# Mutating a minibinder against a Fusobacterium TlpA family protein disulfide reductase

Target sequence: MKKLIGILLLSLSFFTFAATQKAPDFKALDQYSVEQSIEKYRGKFIILSFWATWCPACQSELGGFNNLYKKYGENEKEIVFLGVTAEDKDIVEKFLKDNGYSFPSVVSEEAMRKYFIRAFPTTFIIDKNGNVANYIMGAVPEKTLDQYIQSDLLRKTF

Starting binder sequence: QMEEIERLVFEIEKASPEEREQLLQELEKAVRQALNGNPSEEVEEILRELREQISKMKREAAENGESPEAQRAAWLIFFRLMIALQ

The two are predicted to dock like this:
Amino acid sequence: MKKLIGILLLSLSFFTFAATQKAPDFKALDQYSVEQSIEKYRGKFIILSFWATWCPACQSELGGFNNLYKKYGENEKEIVFLGVTAEDKDIVEKFLKDNGYSFPSVVSEEAMRKYFIRAFPTTFIIDKNGNVANYIMGAVPEKTLDQYIQSDLLRKTF
Amino acid sequence: QMEEIERLVFEIEKASPEEREQLLQELEKAVRQALNGNPSEEVEEILRELREQISKMKREAAENGESPEAQRAAWLIFFRLMIALQ
Repeated sequence: MKKLIGILLLSLSFFTFAATQKAPDFKALDQYSVEQSIEKYRGKFIILSFWATWCPACQSELGGFNNLYKKYGENEKEIVFLGVTAEDKDIVEKFLKDNGYSFPSVVSEEAMRKYFIRAFPTTFIIDKNGNVANYIMGAVPEKTLDQYIQSDLLRKTF
Repeated sequence: QMEEIERLVFEIEKASPEEREQLLQELEKAVRQALNGNPSEEVEEILRELREQISKMKREAAENGESPEAQRAAWLIFFRLMIALQ
């Protein structure tokens, strides 16, 4: 029974097309006045975090998000970290500065709509082809997010 | 109409395997109503994929427990549906 079920699951895997979905694009300036978009980072993985300054769960995770941003080369290598809020730019900039967070973040209600954001935080992993590879709803510990990044990166490298 | 579709997606995500089939029927009806009974081939294919995924998840729950991978696969199909309806 278990051996047959295991074989069936593998068979279903090679009968199923993996559906892909292009991540919706958007353009907005980050807190450094640099234009950010999904298209800008084609060829790289994007870790896209939808957050808000008033969100306690976001506050608990953003330190880890910033640590991984630094660990993976501050968007100059294979992994890009980008935040999105829908708050006043000045509020967001002050929050990031006060906490010592340096990852780029944009204000975009357009992105909120296009990604159907219903709760904060919500994190998307977008692959090198610009497709949504994974998503996480709710706060995620730094180690767990790093594990998702490593898992998705390994699948896409080969 | 989009609010109802979004609500049903949320309910299906939280539902037990047994409850999902009825909720899926309600979702399919809401989608067709939003499109005045004339969904595109793309939307029909997405709905077929969703039905297959929900059936797979029910079988998995009965045999081995529902996996996080299966839940993420279903969410990606919902995400594709929402984009196609915009």

Every structure and outcome here is computed, and none has been confirmed by experiment.

## Mutant 1: R80H

Is R80H good or bad for binding?

Prediction: Bad, by a wide margin. In the starting design, R80 on the binder's fourth helix lies against A19 and Q21 in a target loop. With histidine there, the complex cannot be modelled reliably, so there are no new contacts to compare. A short, rigid ring may be unable to follow the loop as arginine's long, flexible chain does. The starting sequence remains the working design.

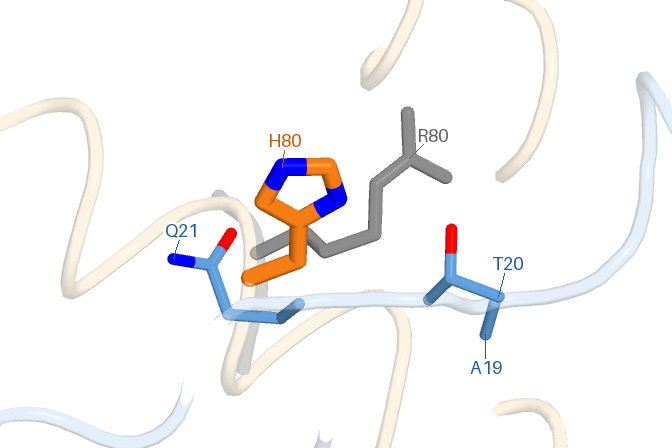
R80H beside target residues A19, T20 and Q21, with the old side chain in gray, the new one in orange and the target's residues in blue. Each close-up shows one of several predicted models, with close polar atoms joined by dashes; the description keeps to bonds found in a majority of the models.

## Mutant 2: R72I

Does R72I weaken the interaction between the binder and the target?

Prediction: Yes, it weakens the interaction. The binder's R72, also on helix 4, forms a hydrogen bond with N134 on a target strand. Isoleucine's side chain cannot make such a bond, and the mutant has no dependable binding position. Losing a polar group beside this strand is a plausible cause. The mutation is dropped.

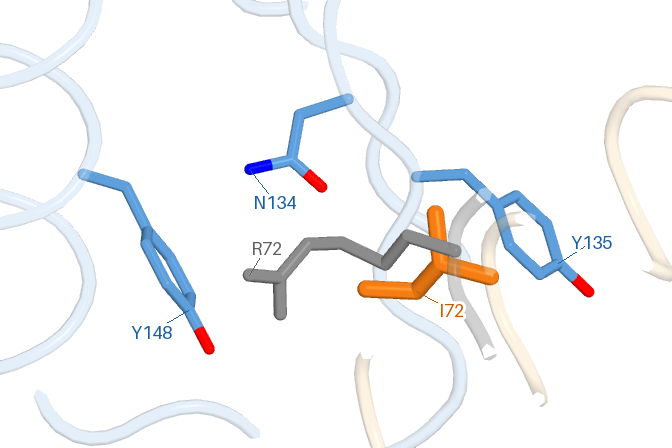
R72I near target residues N134, Y135 and Y148.

## Mutant 3: R72N

How does R72N rate as a change to binding?

Prediction: Beneficial, most likely. Asparagine gives up arginine's hydrogen bond to the target's N134 and rests against I136, further along the same strand, so that particular bond is dispensable. Elsewhere, the binder's E13 gains contact with the target's M137, while the binder's I83 loses contact with the target's P24. A shorter side chain that is still polar may let the helix settle more comfortably against the strand. R72N enters the working design.

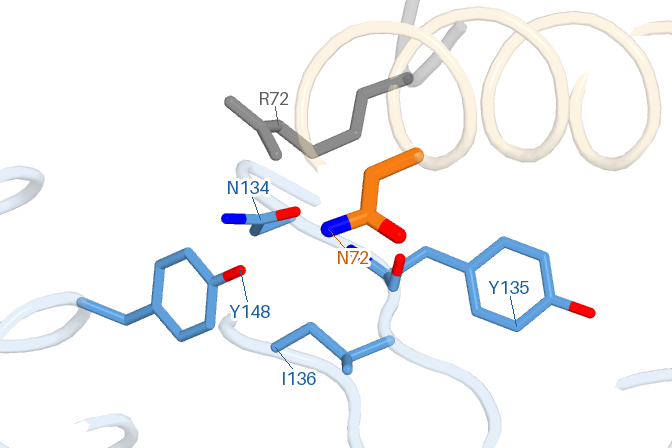
R72N with target residues N134, Y135, I136 and Y148.

## Mutant 4: E6D/R80K/I83M

Say we build E6D/R80K/I83M into the binder. Is that a gain, a loss or no real change in binding?

Prediction: A gain. On binder helix 1, E6 only grazes the target's F116, whereas D6 lies against the target's R118 and forms a salt bridge with it. On helix 4, K80 keeps arginine's contact with the target's Q21 and adds a hydrogen bond to the backbone of A19. M83 keeps isoleucine's contacts with the target's Q21 and F116 and also reaches P24.

Each change makes chemical sense: an acid meets a positive charge, an amine finds a backbone partner, and a flexible hydrophobic chain fits against rings. Because they arrive together, none can be given the credit alone. All three are carried forward.

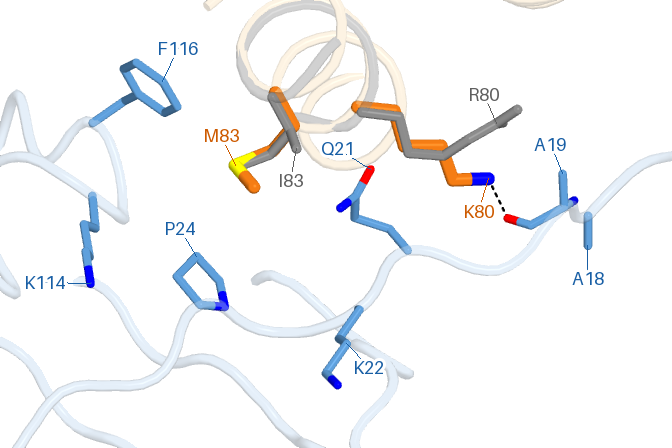
R80K and I83M among target residues A18, A19, Q21, K22, P24, K114 and F116.

## Mutant 5: W75M

What about W75M: good idea or bad idea for binding?

Prediction: Good idea, as affinity is expected to rise. At this helix 4 position, methionine touches the same target residues as tryptophan, Y135 and M137. The differences appear nearby. The binder's E69 now lies against the target's Y148 and hydrogen bonds to it, and the binder's N72 gains a hydrogen bond to the backbone of the target's M137.

Replacing a bulky ring system with a slim, flexible chain probably preserves the hydrophobic contact while letting the neighbors reach their partners. W75M joins the working design.

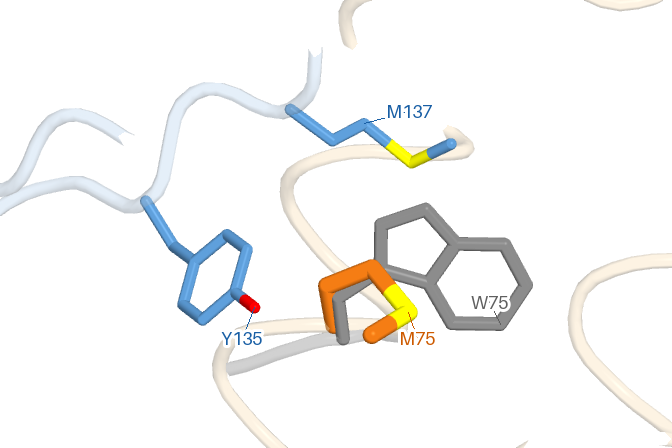
W75M against target residues Y135 and M137.

## Mutant 6: Q33E

Would Q33E be good or bad for binding?

Prediction: Neither good nor bad. Position 33 is on binder helix 2, where neither glutamine nor glutamate has a lasting contact with the target. The binder's Q71 does pick up contact with the target's M137, but that brings no clear benefit. The mutation is not kept.

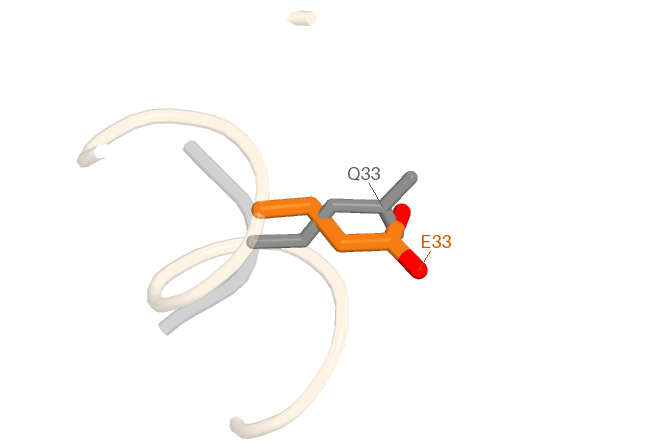
Q33E, with no target residue close enough to be drawn.

## Mutant 7: L76F/K80R/M83N

Does L76F/K80R/M83N loosen the binder's hold on the target?

Prediction: Yes, it weakens the interaction severely. All three positions are on helix 4. L76 sits against the target's V132 and Y135, while F76 keeps V132 but trades Y135 for Q21. R80 still touches the target's Q21 but lacks lysine's hydrogen bond to the A19 backbone. N83 also keeps Q21, losing methionine's contacts with the target's P24 and F116. Further away, the binder's E69 stops packing against the target's Y148.

A short, polar asparagine seems a poor match for proline and phenylalanine rings, and the larger side chain at 76 may shift the helix. The damage cannot be assigned to any one mutation, and none is kept.

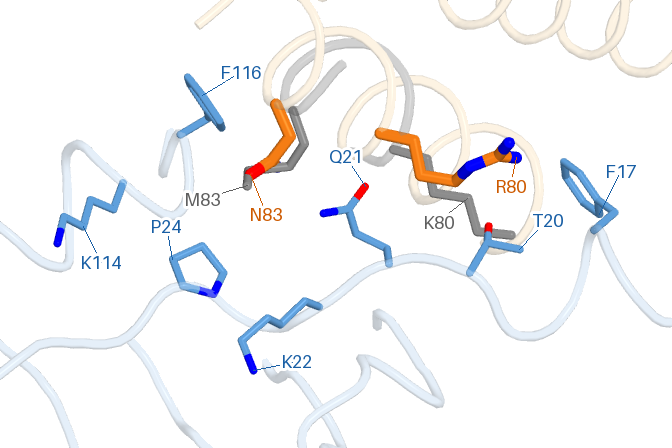
K80R and M83N with target residues F17, T20, Q21, K22, P24, K114 and F116.

## Mutant 8: P39V

How would you rate P39V for its effect on binding?

Prediction: Neutral, most likely. P39 lies in a binder loop and makes no consistent contact with the target, and the same is true of valine. Removing proline can free up a backbone, but any such effect does not seem to reach the interface. The working design keeps P39.

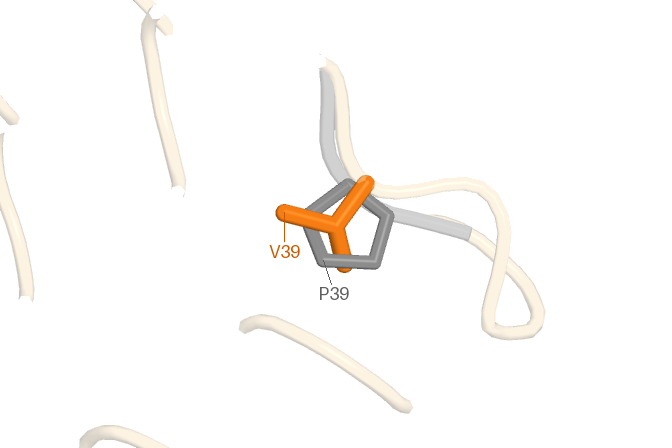
P39V, with no target residue near enough to appear.

## Mutant 9: E13T/N64G/Q71R

Suppose we introduce E13T/N64G/Q71R. Does binding gain, lose or stay about the same?

Prediction: No real change. E13 on binder helix 1 rests against the target's M137, and Q71 on helix 4 just brushes that residue. Neither T13 nor R71 holds a stable contact with the target. Position 64, on helix 3, has none as either asparagine or glycine.

These peripheral contacts with M137 appear to be expendable, although opposing effects could be hidden in a combined mutant. The working design is unchanged.

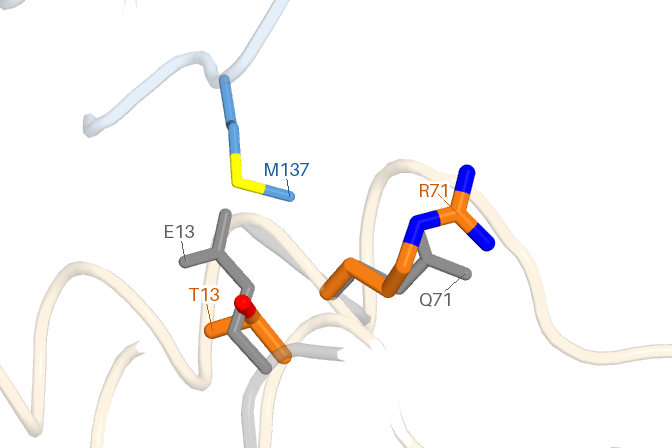
E13T and Q71R near the target's M137.

## Mutant 10: Q25R

And Q25R, is that a good idea or a bad one for binding?

Prediction: Neither, really. Modelled binding holds steady. Position 25 on binder helix 2 has no regular partner on the target before or after the mutation, so the added positive charge has nothing there to pair with. Q25 stays.

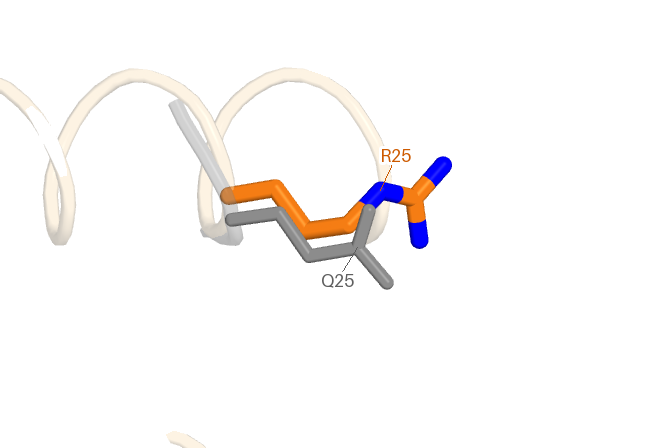
Q25R, with no target residue within drawing range.

## Mutant 11: N72E

Good or bad for binding: N72E?

Prediction: Very bad. In the working design, the binder's N72 nestles against the target's Y135 and I136 and hydrogen bonds to the backbone of M137. With glutamate, no trustworthy arrangement of the complex emerges.

Glutamate is longer and negatively charged, and unlike asparagine or arginine, its side chain normally cannot donate a hydrogen bond. Polarity alone therefore seems insufficient beside this strand. N72 is retained.

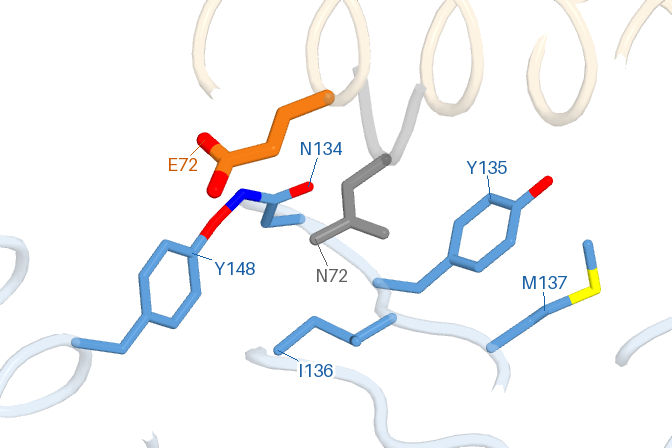
N72E beside target residues N134, Y135, I136, M137 and Y148.

## Mutant 12: M75F

Is the interaction with the target weakened by M75F?

Prediction: Yes, it is weaker. Phenylalanine still touches the target's Y135 and M137, as methionine does. However, the binder's E69 loses both its hydrogen bond and its packing with the target's Y148, and the binder's N72 loses its bond to the M137 backbone.

These are the very contacts that appear when methionine replaces tryptophan. Both aromatic residues thus point to the same inference: a rigid ring at 75 keeps neighboring binder residues from seating well. The working design keeps M75.

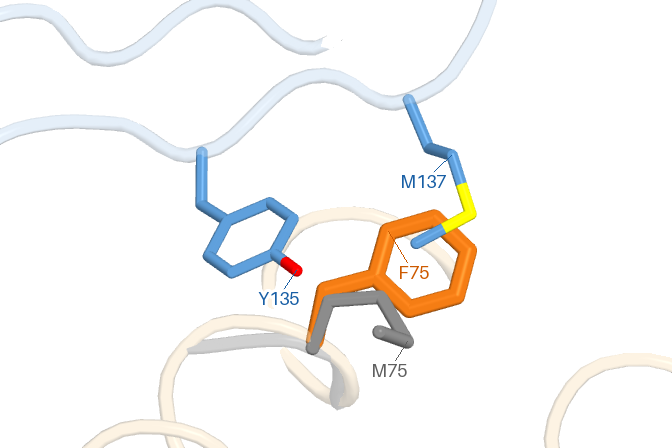
M75F with target residues Y135 and M137, the old binder laid onto the new pose.

## Mutant 13: F79W

As a modification to binding, how does F79W rate?

Prediction: Very harmful, most likely. F79 on binder helix 4 sits at the center of the interface, in a largely hydrophobic pocket lined by the target's Q21, P24, Y115, F116, F124, V132 and Y135. Tryptophan keeps most of these contacts and adds a hydrogen bond to the Y115 backbone, but it loses F116 and Y135.

The pocket appears to suit the size of phenylalanine, and a new hydrogen bond does not make up for a poorer fit. The mutation is discarded.

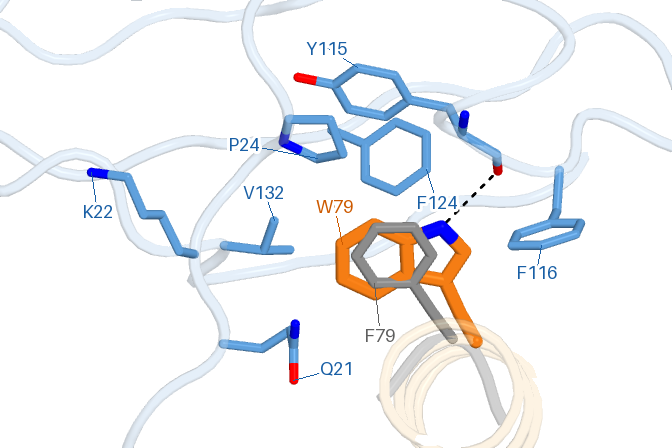
F79W among target residues Q21, K22, P24, Y115, F116, F124 and V132.

## Mutant 14: N72L

Say we engineer N72L into the binder. Gain, loss or no real change in binding?

Prediction: A large loss. The binder's N72 combines contact with the target's Y135 and I136 and a hydrogen bond to the M137 backbone. Leucine is similar in size but has no polar group, and the mutant cannot be placed on the target with any confidence.

Taken with the isoleucine and glutamate mutants, this suggests that position 72 needs a side chain able to donate a hydrogen bond, as arginine and asparagine both can. N72 stays in the working design.

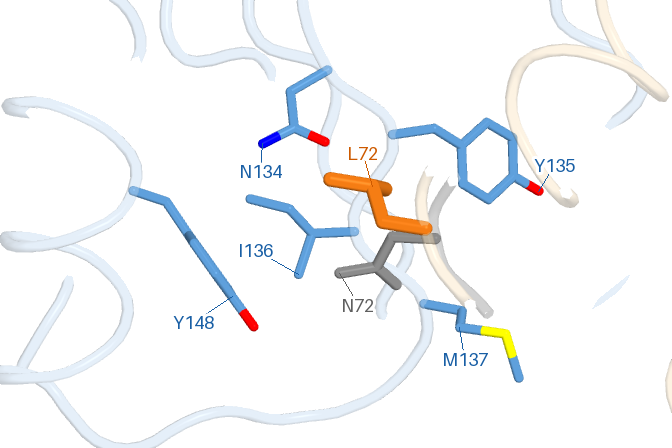
N72L with target residues N134, Y135, I136, M137 and Y148, the mutant laid onto the working design's pose.

## Mutant 15: M75K

Is M75K a good idea or a bad idea for binding?

Prediction: Bad idea, as computed binding drops sharply. Lysine keeps methionine's contact with the target's Y135 and forms hydrogen bonds to N134 and the Y135 backbone, but it loses M137. On binder helix 1, D6, F10 and E13 gain contacts with the target's R118, M137 and Y135, respectively. Meanwhile, the binder's E69 lets go of the target's Y148, and the binder's N72 no longer lies against Y135.

Lysine is slim and flexible like methionine, so the likely problem is its charge at a hydrophobic spot, which may pull the interface into a less favorable arrangement. The mutation is not kept.

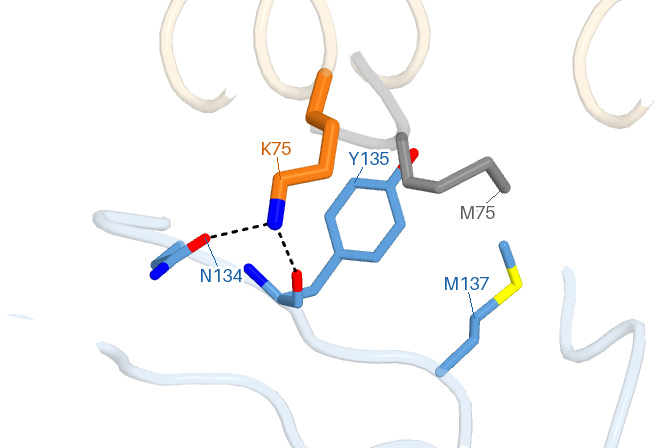
M75K beside target residues N134, Y135 and M137.

## The final design and what the target favors

The best design overall is mutant 5, which carries E6D/R72N/W75M/R80K/I83M and is predicted to bind far better than the starting design, with a confidently modelled interface.

Final binder sequence: QMEEIDRLVFEIEKASPEEREQLLQELEKAVRQALNGNPSEEVEEILRELREQISKMKREAAENGESPEAQNAAMLIFFKLMMALQ

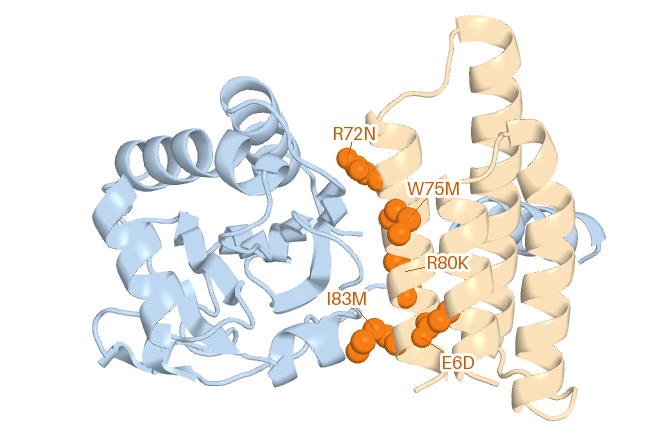
The whole final complex, with the target in pale blue, the binder in pale orange and the side chains that differ from the start as orange spheres.

The predictions favor an interface carried mainly by binder helix 4, with phenylalanine at 79 filling the pocket around the target's Y115, F116 and F124. Around it they favor nonaromatic hydrophobic side chains: M75 against the target's Y135 and M137, L76 against V132 and Y135, and M83 against P24 and F116. The binder's M82 and Q86 also cover F116.

At the edges, the predictions favor well-placed polar residues. Asparagine at 72 suits the target's strand from Y135 to M137, and the binder's E69 bonds to the target's Y148. Lysine at 80 reaches the target's A19 backbone. On helix 1, D6 pairs with the target's R118, which the binder's V9 and F10 also touch. The support for D6, L76, K80 and M83 comes from combined mutants, so their individual value is less certain.

The predictions argue against isoleucine, leucine or glutamate at 72, an aromatic ring or lysine at 75, tryptophan at 79 and histidine at 80. The mutations tried away from the interface, at 25, 33 and 39, make little difference. Overall, they favor a close fit along helix 4 over extra hydrogen bonds gained at the cost of that fit.